# Fitting a nanobody to a helix-turn-helix protein

The target is a helix-turn-helix domain-containing protein from Haloarchaeobius, and the binder is a 119-residue nanobody. None of these binders has been made or tested: the structures and binding effects are all computed.

Target sequence: MSNEWDAETLFDVFERADARRILALTSVEELSAQALADRCNTSEATIYRRLDVLQDHDLVVEHDRVDEDGNHFKTYATNLDEVCFQLRDGGFTIDVTYRRDLVDEGL

Starting nanobody: QVQLVESGGGLVQAGGTLKLSCAASGSLSSFNILAWYRQAPGKQRELVASIDDDDDIEYADSVKGRFTISKDNAENTLYLRMNSLKPEDTAVYYCKAIEIRGGNKDSYWGQGTQVTVSS

Computed backbone of the complex, before any changes:
């Protein structure tokens, strides 16, 4: 499957400031939905809405974690590497590069 | 497990109206987020509308003012009323339900219903 995105999809996903902030925050550390809600000063419901869209487009990945009491919870990390706009053959194309496609096969 | 079944798709002329239904096998009130997605041929699947358990609603910019999401907990059914339909609304429409428990998110998808808008 091509990494090519249409412009409407790109702008619908990236137009929301909290979606962009989630990507930025999870690019440098894994965070739970609760931690993201706190840092974005928004509700967990809003965070889960953004995560759902971001996951559907493979822009974030989910990790299973276990706390000291044995409770399972999820954390999220950015899978977005690069968004490239290109003008070719009289049209715009948008290519998205994922971190998993460019790096080792680890976690 | 949870089953979601969409219905109400079909062929309609531009400017027309359709109402999609998504019947759930379990209680709709157990889900924290309900949504409609669509996927046109050769395009990525995109969010159309969502509603949370506080009835907070969001729409994609492309459908604002034309589409209305609603739910009926008594009938365990999610709806999408689509007005002023355009050829670019042609897609398979999917229902999605999200359950959030203790920091865990579980998602359920319907099989989809085709909407075709003729010019």
């Amino acid at each position: 499957m091509s990494n090519e995105w249409d412009a409407e999809t790109l702008f619908d996903v990236f137009e929301r400031a909290d979606a962009r902030r989630i990507l930025a925050l999870t690019s440098v550390e894994e965070l739970s939905a609760q931690a993201l809600a706190d840092r974005c000063n928004t509700s967990e419901a809003t965070i889960y809405r953004r995560l759902d869209v971001l996951q559907d487009h493979d822009l974030v990945v989910e990790h299973d974690r276990v706390d000291e009491d044995g409770n399972h919870f999820k954390t999220y990390a950015t899978n977005l590497d690069e968004v490239c706009f290109q003008l070719r053959d009289g049209g715009f194309t948008i290519d998205v590069t994922y971190r998993r496609d460019l790096v080792d096969e680890g976690l | 497990q949870v089953q979601l079944v969409e219905s109400g798709g079909g062929l309609v002329q531009a400017g027309g109206t359709l109402k999609l239904s998504c019947a759930a096998s379990g209680s709709l009130s157990s889900f924290n987020i309900l949504a409609w997605y669509r996927q046109a041929p050769g395009k990525q699947r995109e969010l159309v509308a969502s509603i949370d358990d506080d009835d907070d609603i969001e729409y994609a910019d492309s459908v604002k003012g034309r589409f209305t999401i609603s739910k009926d907990n008594a009938e365990n059914t999610l709806y999408l009323r689509m007005n002023s339909l355009k050829p670019e609304d042609t897609a398979v429409y999917y229902c999605k339900a999200i359950e959030i428990r203790g920091g865990n998110k579980d998602s359920y998808w319907g099989q989809g219903t085709q909407v075709t808008v003729s010019s």

Residues are numbered sequentially along each chain, not by an antibody scheme.

The starting design sits mainly against the target helix carrying Y48, R49, R50 and D52. In the binder's CDR1, I33 rests against target Y48 and R49. In CDR2, binder D52, D56 and E58 all form salt bridges with target R49. In CDR3, binder K96 and K105 pair with target D52, I100 lies against target Y48, and N104 reaches K74 on a target strand. Both chains have a D52 and a D56, so watch whose is whose.

Each step makes substitutions in the template, the best design so far, and is compared with it.

## Step 1: I33→V/K96→P

The I33→V/K96→P variant's predicted affinity is far lower than the template's. The model cannot place it reliably, so there are no new contacts to read. Valine shortens the side chain lying against target Y48 and R49, while proline removes a salt bridge to target D52 and may distort the base of CDR3. Either could be responsible.

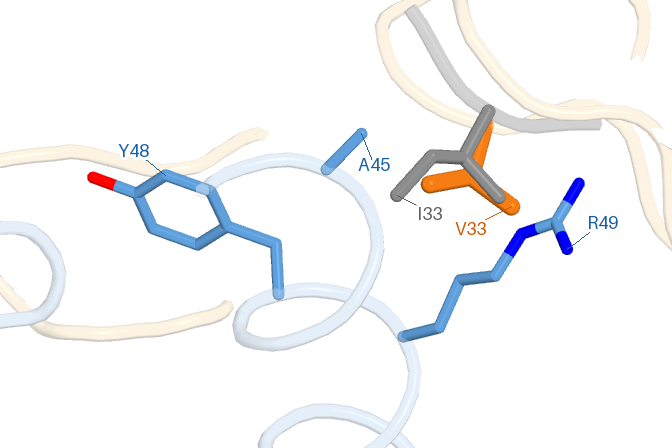
I33→V overlaid on the template's pose near target A45, Y48 and R49, with the old side chain gray, the new one orange and target residues blue. These views use one predicted model apiece and draw its polar contacts as dashes; the discussion ignores those that don't recur across predictions.

## Step 2: K105→R

K105→R makes no real difference to predicted binding. Arginine does what lysine did, touching target Y48, pairing with target D52 and hydrogen-bonding to Q55. It adds a hydrogen bond to the Y48 backbone, and binder G103 gains a backbone hydrogen bond with target K74. The extra contacts bring no clear benefit, and the template stays.

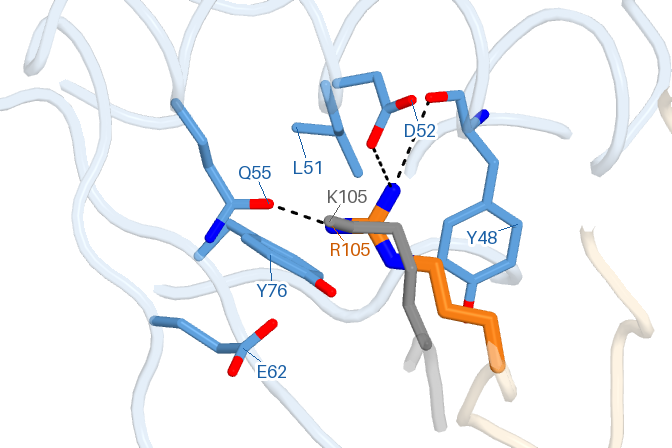
K105→R with target Y48, D52, Q55, E62 and Y76.

## Step 3: N104→D

Following N104→D, the binder is expected to hold the target about as tightly as the template does. Aspartate turns a simple contact with target K74 into a salt bridge, and binder G103 again bonds to the K74 backbone. However, binder K105 loses its salt bridge to target D52, so gain and loss may cancel. The template is unchanged.

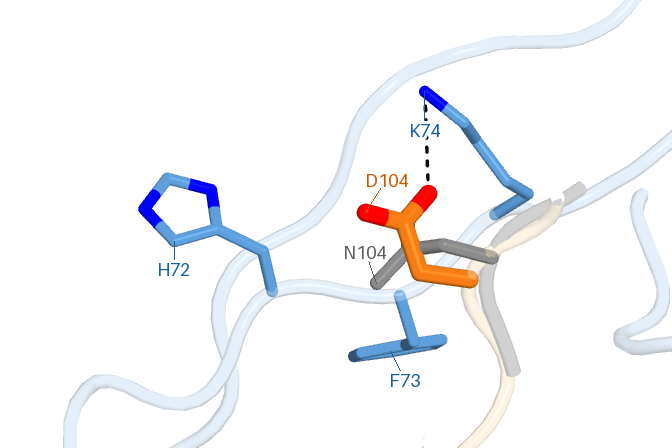
N104→D beside target H72, F73 and K74.

## Step 4: I33→Y/I57→D

Predicted binding after I33→Y/I57→D is much worse than the template's, and no dependable pose emerges. Tyrosine may be too bulky for the space isoleucine fills against target Y48 and R49. Binder I57 only grazed R49, but aspartate there adds charge to an already acidic loop. The two effects cannot be separated.

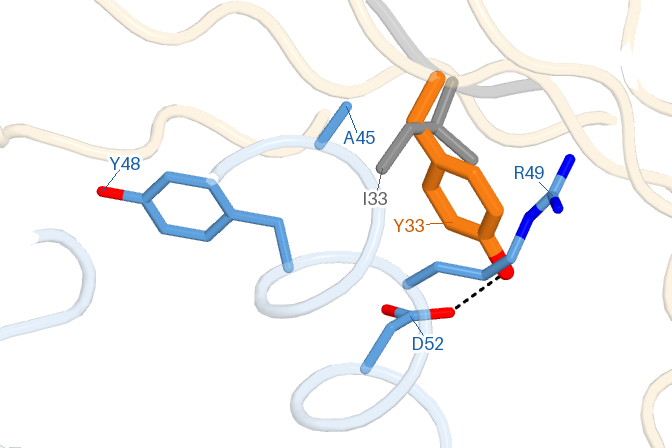
I33→Y near target A45, Y48, R49 and D52.

## Step 5: S107→K

The S107→K variant's affinity is computed to be lower than the template's. Serine hardly reached target D52, whereas lysine forms a salt bridge with it. Meanwhile, binder K105 loses its own bridge to that residue. With binder K96 also there, a third positive side chain probably just competes for the same carboxylate.

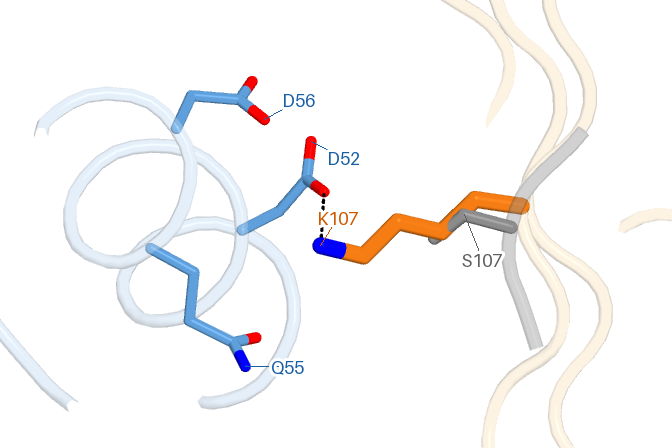
S107→K facing target D52, Q55 and D56.

## Step 6: N104→D/K105→R

Together, N104→D/K105→R make the binder a better predicted partner for the target, and this becomes the template. Binder D104 forms a salt bridge with target K74, though it sits near the like-charged target E62. Binder R105 keeps the links to target Y48, D52 and Q55, and adds a salt bridge to E62 and a hydrogen bond to Y76. Binder I100 now also reaches target E44 and A45, while framework Q44 leaves target W5 and T9.

Neither substitution helped alone. Plausibly, aspartate positions the loop so that arginine's broad guanidinium group can span the target's helix and strands.

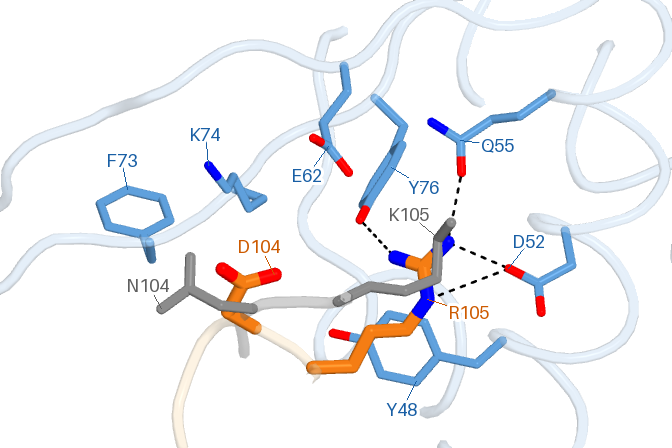
N104→D/K105→R among target Y48, D52, Q55, E62, K74 and Y76.

## Step 7: S50→E

Following S50→E, the binder is predicted to grip less tightly than the template. The serine was at the edge of contact with target R49, and glutamate makes a full salt bridge to it, but binder D56 loses its own. Three binder acids already surround this arginine, so a fourth seems to displace a partner instead of adding one.

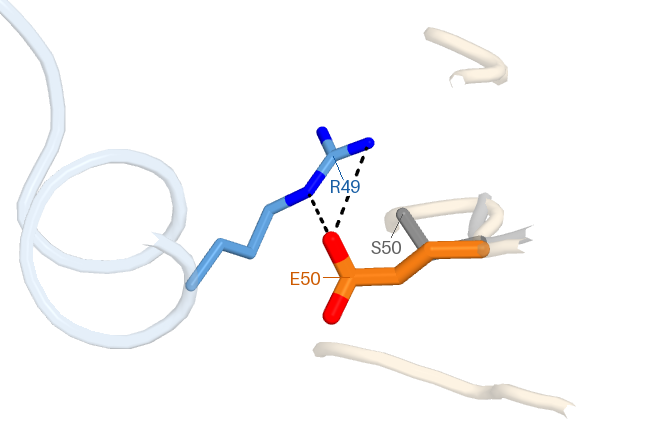
S50→E next to target R49.

## Step 8: K96→R/G102→N

Modelled binding after K96→R/G102→N is on par with the template's. Arginine preserves the salt bridge to target D52. Binder G102 only brushed target H72, and asparagine finds no lasting partner. Binder R105 loses its links to target E62 and Y76 without an evident penalty, which the contacts do not explain. The template stays.

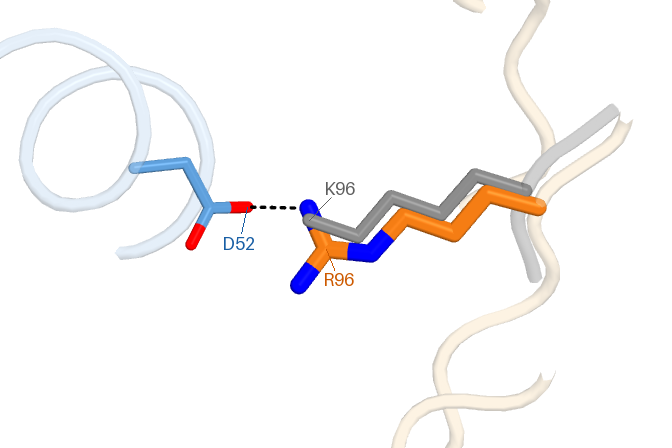
K96→R beside target D52.

## Step 9: D52→W

With D52→W in the binder, predicted affinity falls far below the template's, and the complex no longer has a trustworthy pose. The aspartate lay against target R49 and formed a salt bridge with it. Tryptophan removes that charge and puts a large ring close to the target helix, so lost pairing and crowding are both likely causes.

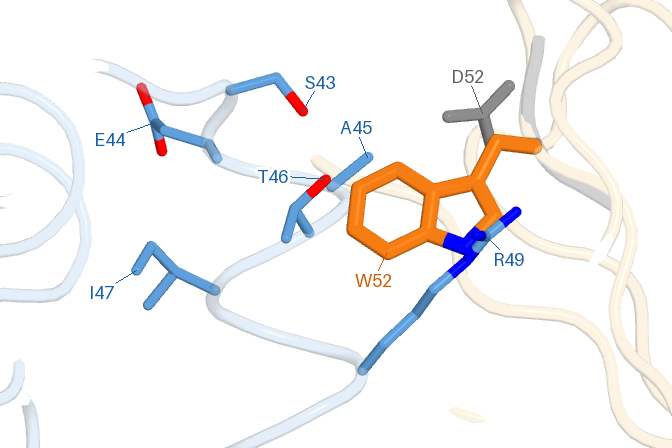
Binder D52→W overlaid on the template's pose, near target S43, E44, A45, T46 and R49.

## Step 10: I100→V

I100→V weakens predicted binding. Isoleucine covers target E44, A45 and Y48, while valine, one carbon shorter, reaches only Y48. Binder I33 also loses touch with target A45. New contacts elsewhere, including binder I98 against target D52, evidently do not compensate, suggesting that this patch needs the longer side chain's reach.

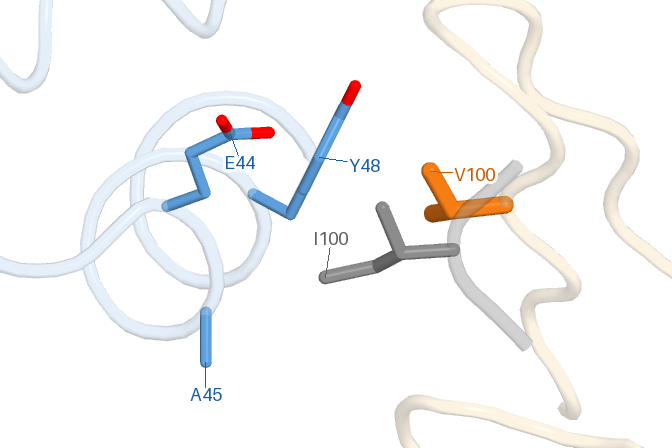
I100→V against target E44, A45 and Y48.

## Step 11: S50→D/D104→M

Following S50→D/D104→M, the binder is expected to bind much less tightly than the template. Binder D50 gains a salt bridge to target R49. Methionine lies along target H72, F73 and K74 but cannot pair with the lysine's charge, and binder I100 slips off target E44 and A45. Crowding acids around R49 and losing the K74 bridge could both contribute.

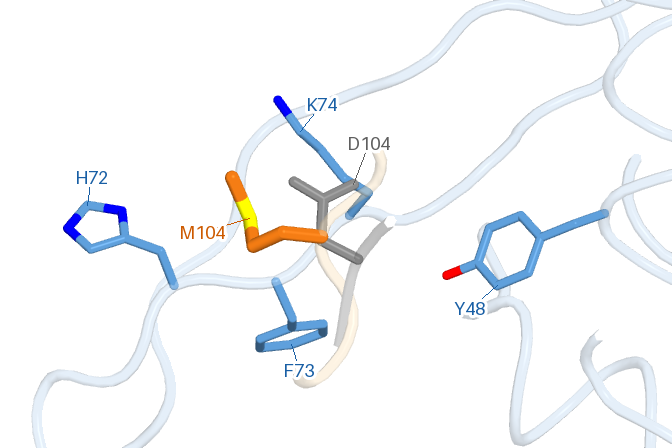
D104→M with target Y48, H72, F73 and K74.

## Step 12: D56→S/G103→M

Predicted binding after D56→S/G103→M is far worse than the template's. Binder S56 retains the backbone hydrogen bond with target R49 but gives up the salt bridge. Binder M103 keeps its backbone bond to target K74 and adds contact with F73. The lost charge pair is the visible cost, although replacing a flexible glycine may also strain CDR3.

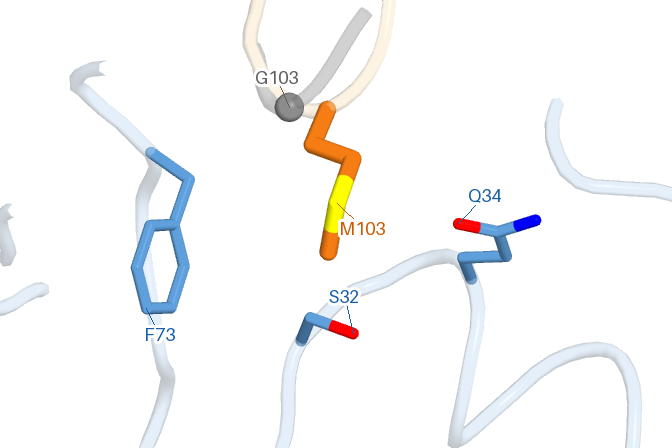
G103→M near target S32, Q34 and F73.

## Step 13: E58→T/I100→V

The E58→T/I100→V variant's computed affinity is far lower than the template's, and its position on the target is uncertain. Binder E58 bridges three target arginines, R16, R49 and R50, which a short, neutral threonine cannot do. I100→V alone caused a smaller drop, so losing the glutamate probably adds to the damage.

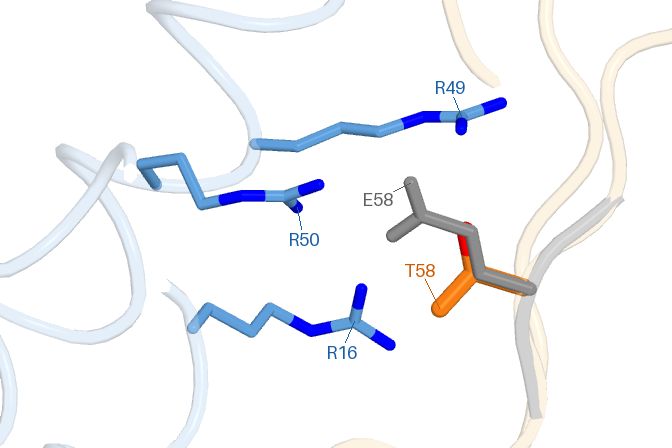
E58→T overlaid on the template's pose, beside target R16, R49 and R50.

## Step 14: G103→E

G103→E makes the binder bind worse in the model. Glutamate touches target F73, and binder S50 gains a hydrogen bond to target R49, but the backbone hydrogen bond between position 103 and target K74 disappears. Methionine kept that bond, so a side chain does not necessarily break it. A second negative charge beside binder D104 may shift the loop.

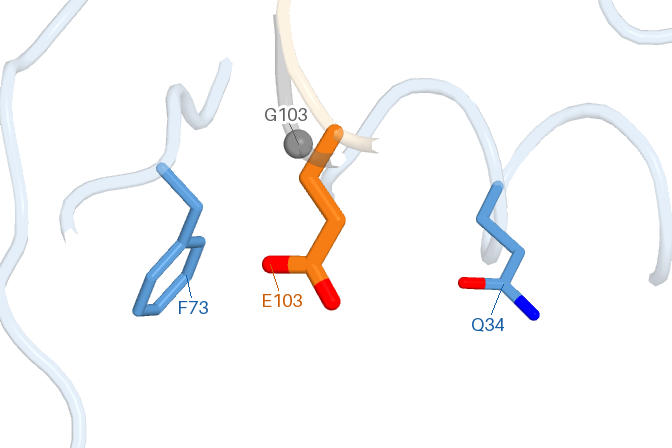
G103→E near target Q34 and F73.

## Step 15: D104→T

Following D104→T, predicted binding is much weaker than the template's. Threonine touches target F73 and K74 but makes no salt bridge. Binder I100 also loses target E44 and A45, as it did in the methionine variant, and binder R105 loses its hydrogen bond to target Y76. With arginine at 105, the aspartate appears to hold much of CDR3 in place.

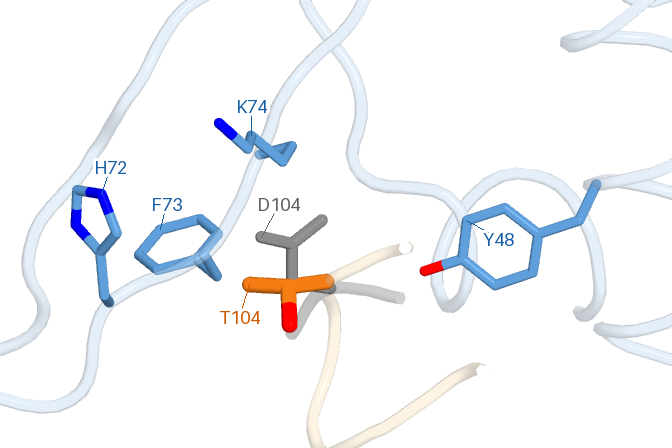
D104→T with target Y48, H72, F73 and K74.

## Step 16: G102→P

Binding after G102→P is predicted to be better than the template's, and this variant becomes the new template. Glycine scarcely met target H72, and proline makes no persistent target contact. The one addition is a hydrogen bond from binder S50 to target R49, which also appeared with G103→E, so contacts do not explain the gain well. Proline may stiffen CDR3 in a shape suited to binding.

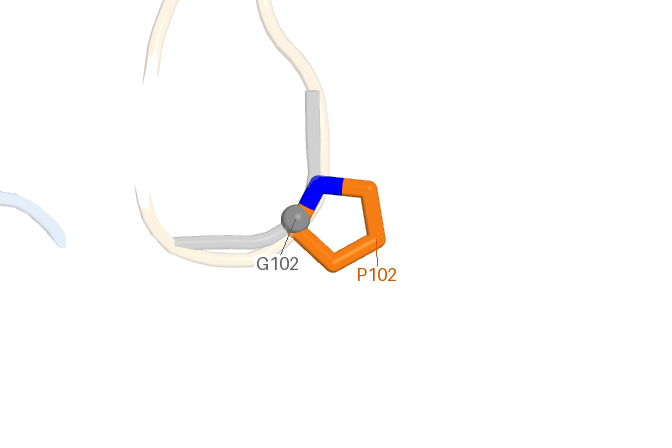
G102→P, with no target residue close enough to be drawn.

## Step 17: I100→Y/R105→H

The I100→Y/R105→H variant has lower predicted affinity than the template. Tyrosine still covers target E44, A45 and Y48, and adds a hydrogen bond to the A45 backbone. Histidine keeps contact with target Y48 and hydrogen-bonds to E62 and Y76, but both of arginine's salt bridges and its bond to Q55 are gone. The shorter, mostly neutral histidine is the likelier cause, though neither substitution is tried alone.

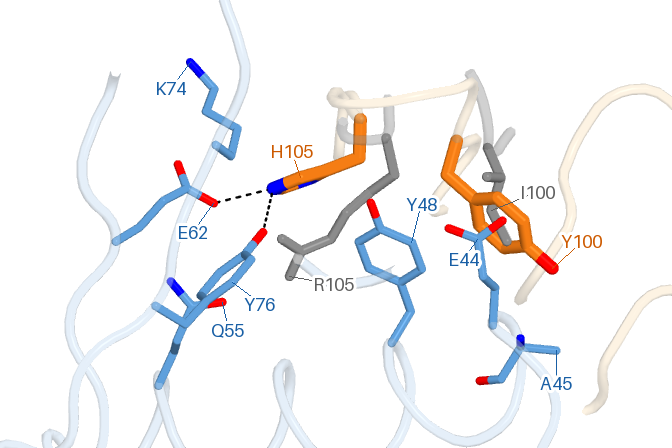
I100→Y/R105→H among target E44, A45, Y48, Q55, E62 and Y76.

## Step 18: F31→L/E99→K

F31→L/E99→K leaves predicted binding about where it was. Neither binder position holds a contact with the target before or after, which probably explains why a smaller side chain and a reversed charge are tolerated together. The template stays.

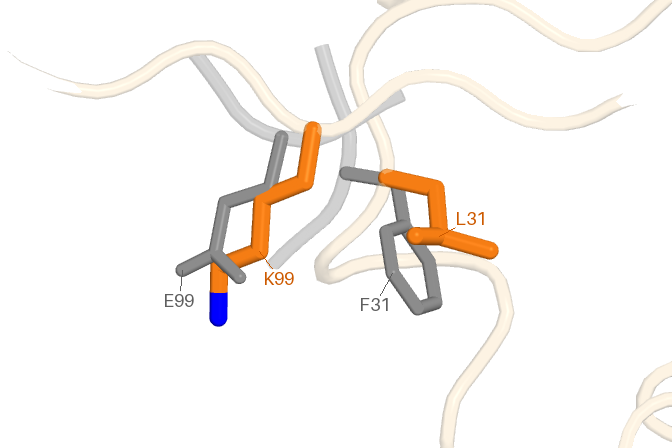
F31→L/E99→K, with no target residue close enough to be drawn.

## What this target wants from a binder

The best design is the step 16 template, carrying G102→P/N104→D/K105→R. It is predicted to bind far better than the starting nanobody, and its interface is modelled with confidence.

Final nanobody: QVQLVESGGGLVQAGGTLKLSCAASGSLSSFNILAWYRQAPGKQRELVASIDDDDDIEYADSVKGRFTISKDNAENTLYLRMNSLKPEDTAVYYCKAIEIRPGDRDSYWGQGTQVTVSS

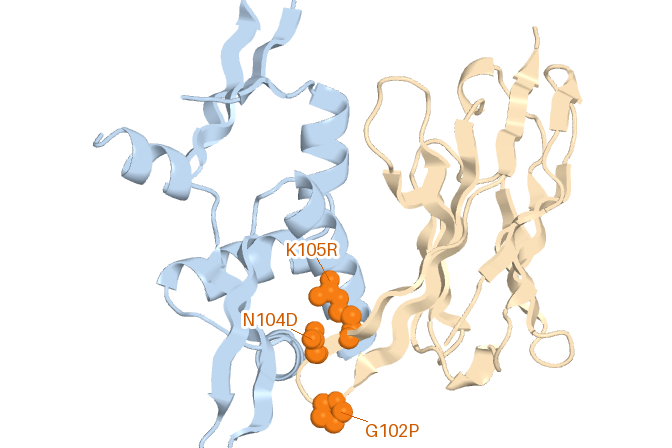
The final complex, with the target pale blue, the binder pale orange and the side chains that differ from the start as orange spheres.

The predictions favor an acidic CDR2. Binder D52, D56 and E58 surround target R49, with E58 also reaching R16 and R50, and every variant that removes one of them fares much worse. Binder S50 does best left as a small, neutral hydrogen-bonding partner.

In CDR3, they favor aspartate at 104 together with arginine at 105. The aspartate pairs with target K74, while the arginine ties together target Y48, D52, Q55, E62 and Y76. Position 96 supplies another positive partner for target D52, apparently as either lysine or arginine. Proline at 102 and glycine at 103 seem to suit the loop's shape.

Isoleucines at binder 33 and 100 cover the helix surface around target A45. The evidence is direct for 100 and only suggestive for 33, which never changes alone.

The predictions argue against shortening I100, putting bulk at binder 52, or neutralizing 104 once R105 is present. They also discourage adding charged partners for target R49 or D52: both are already well served, and a new salt bridge there can cost an existing one.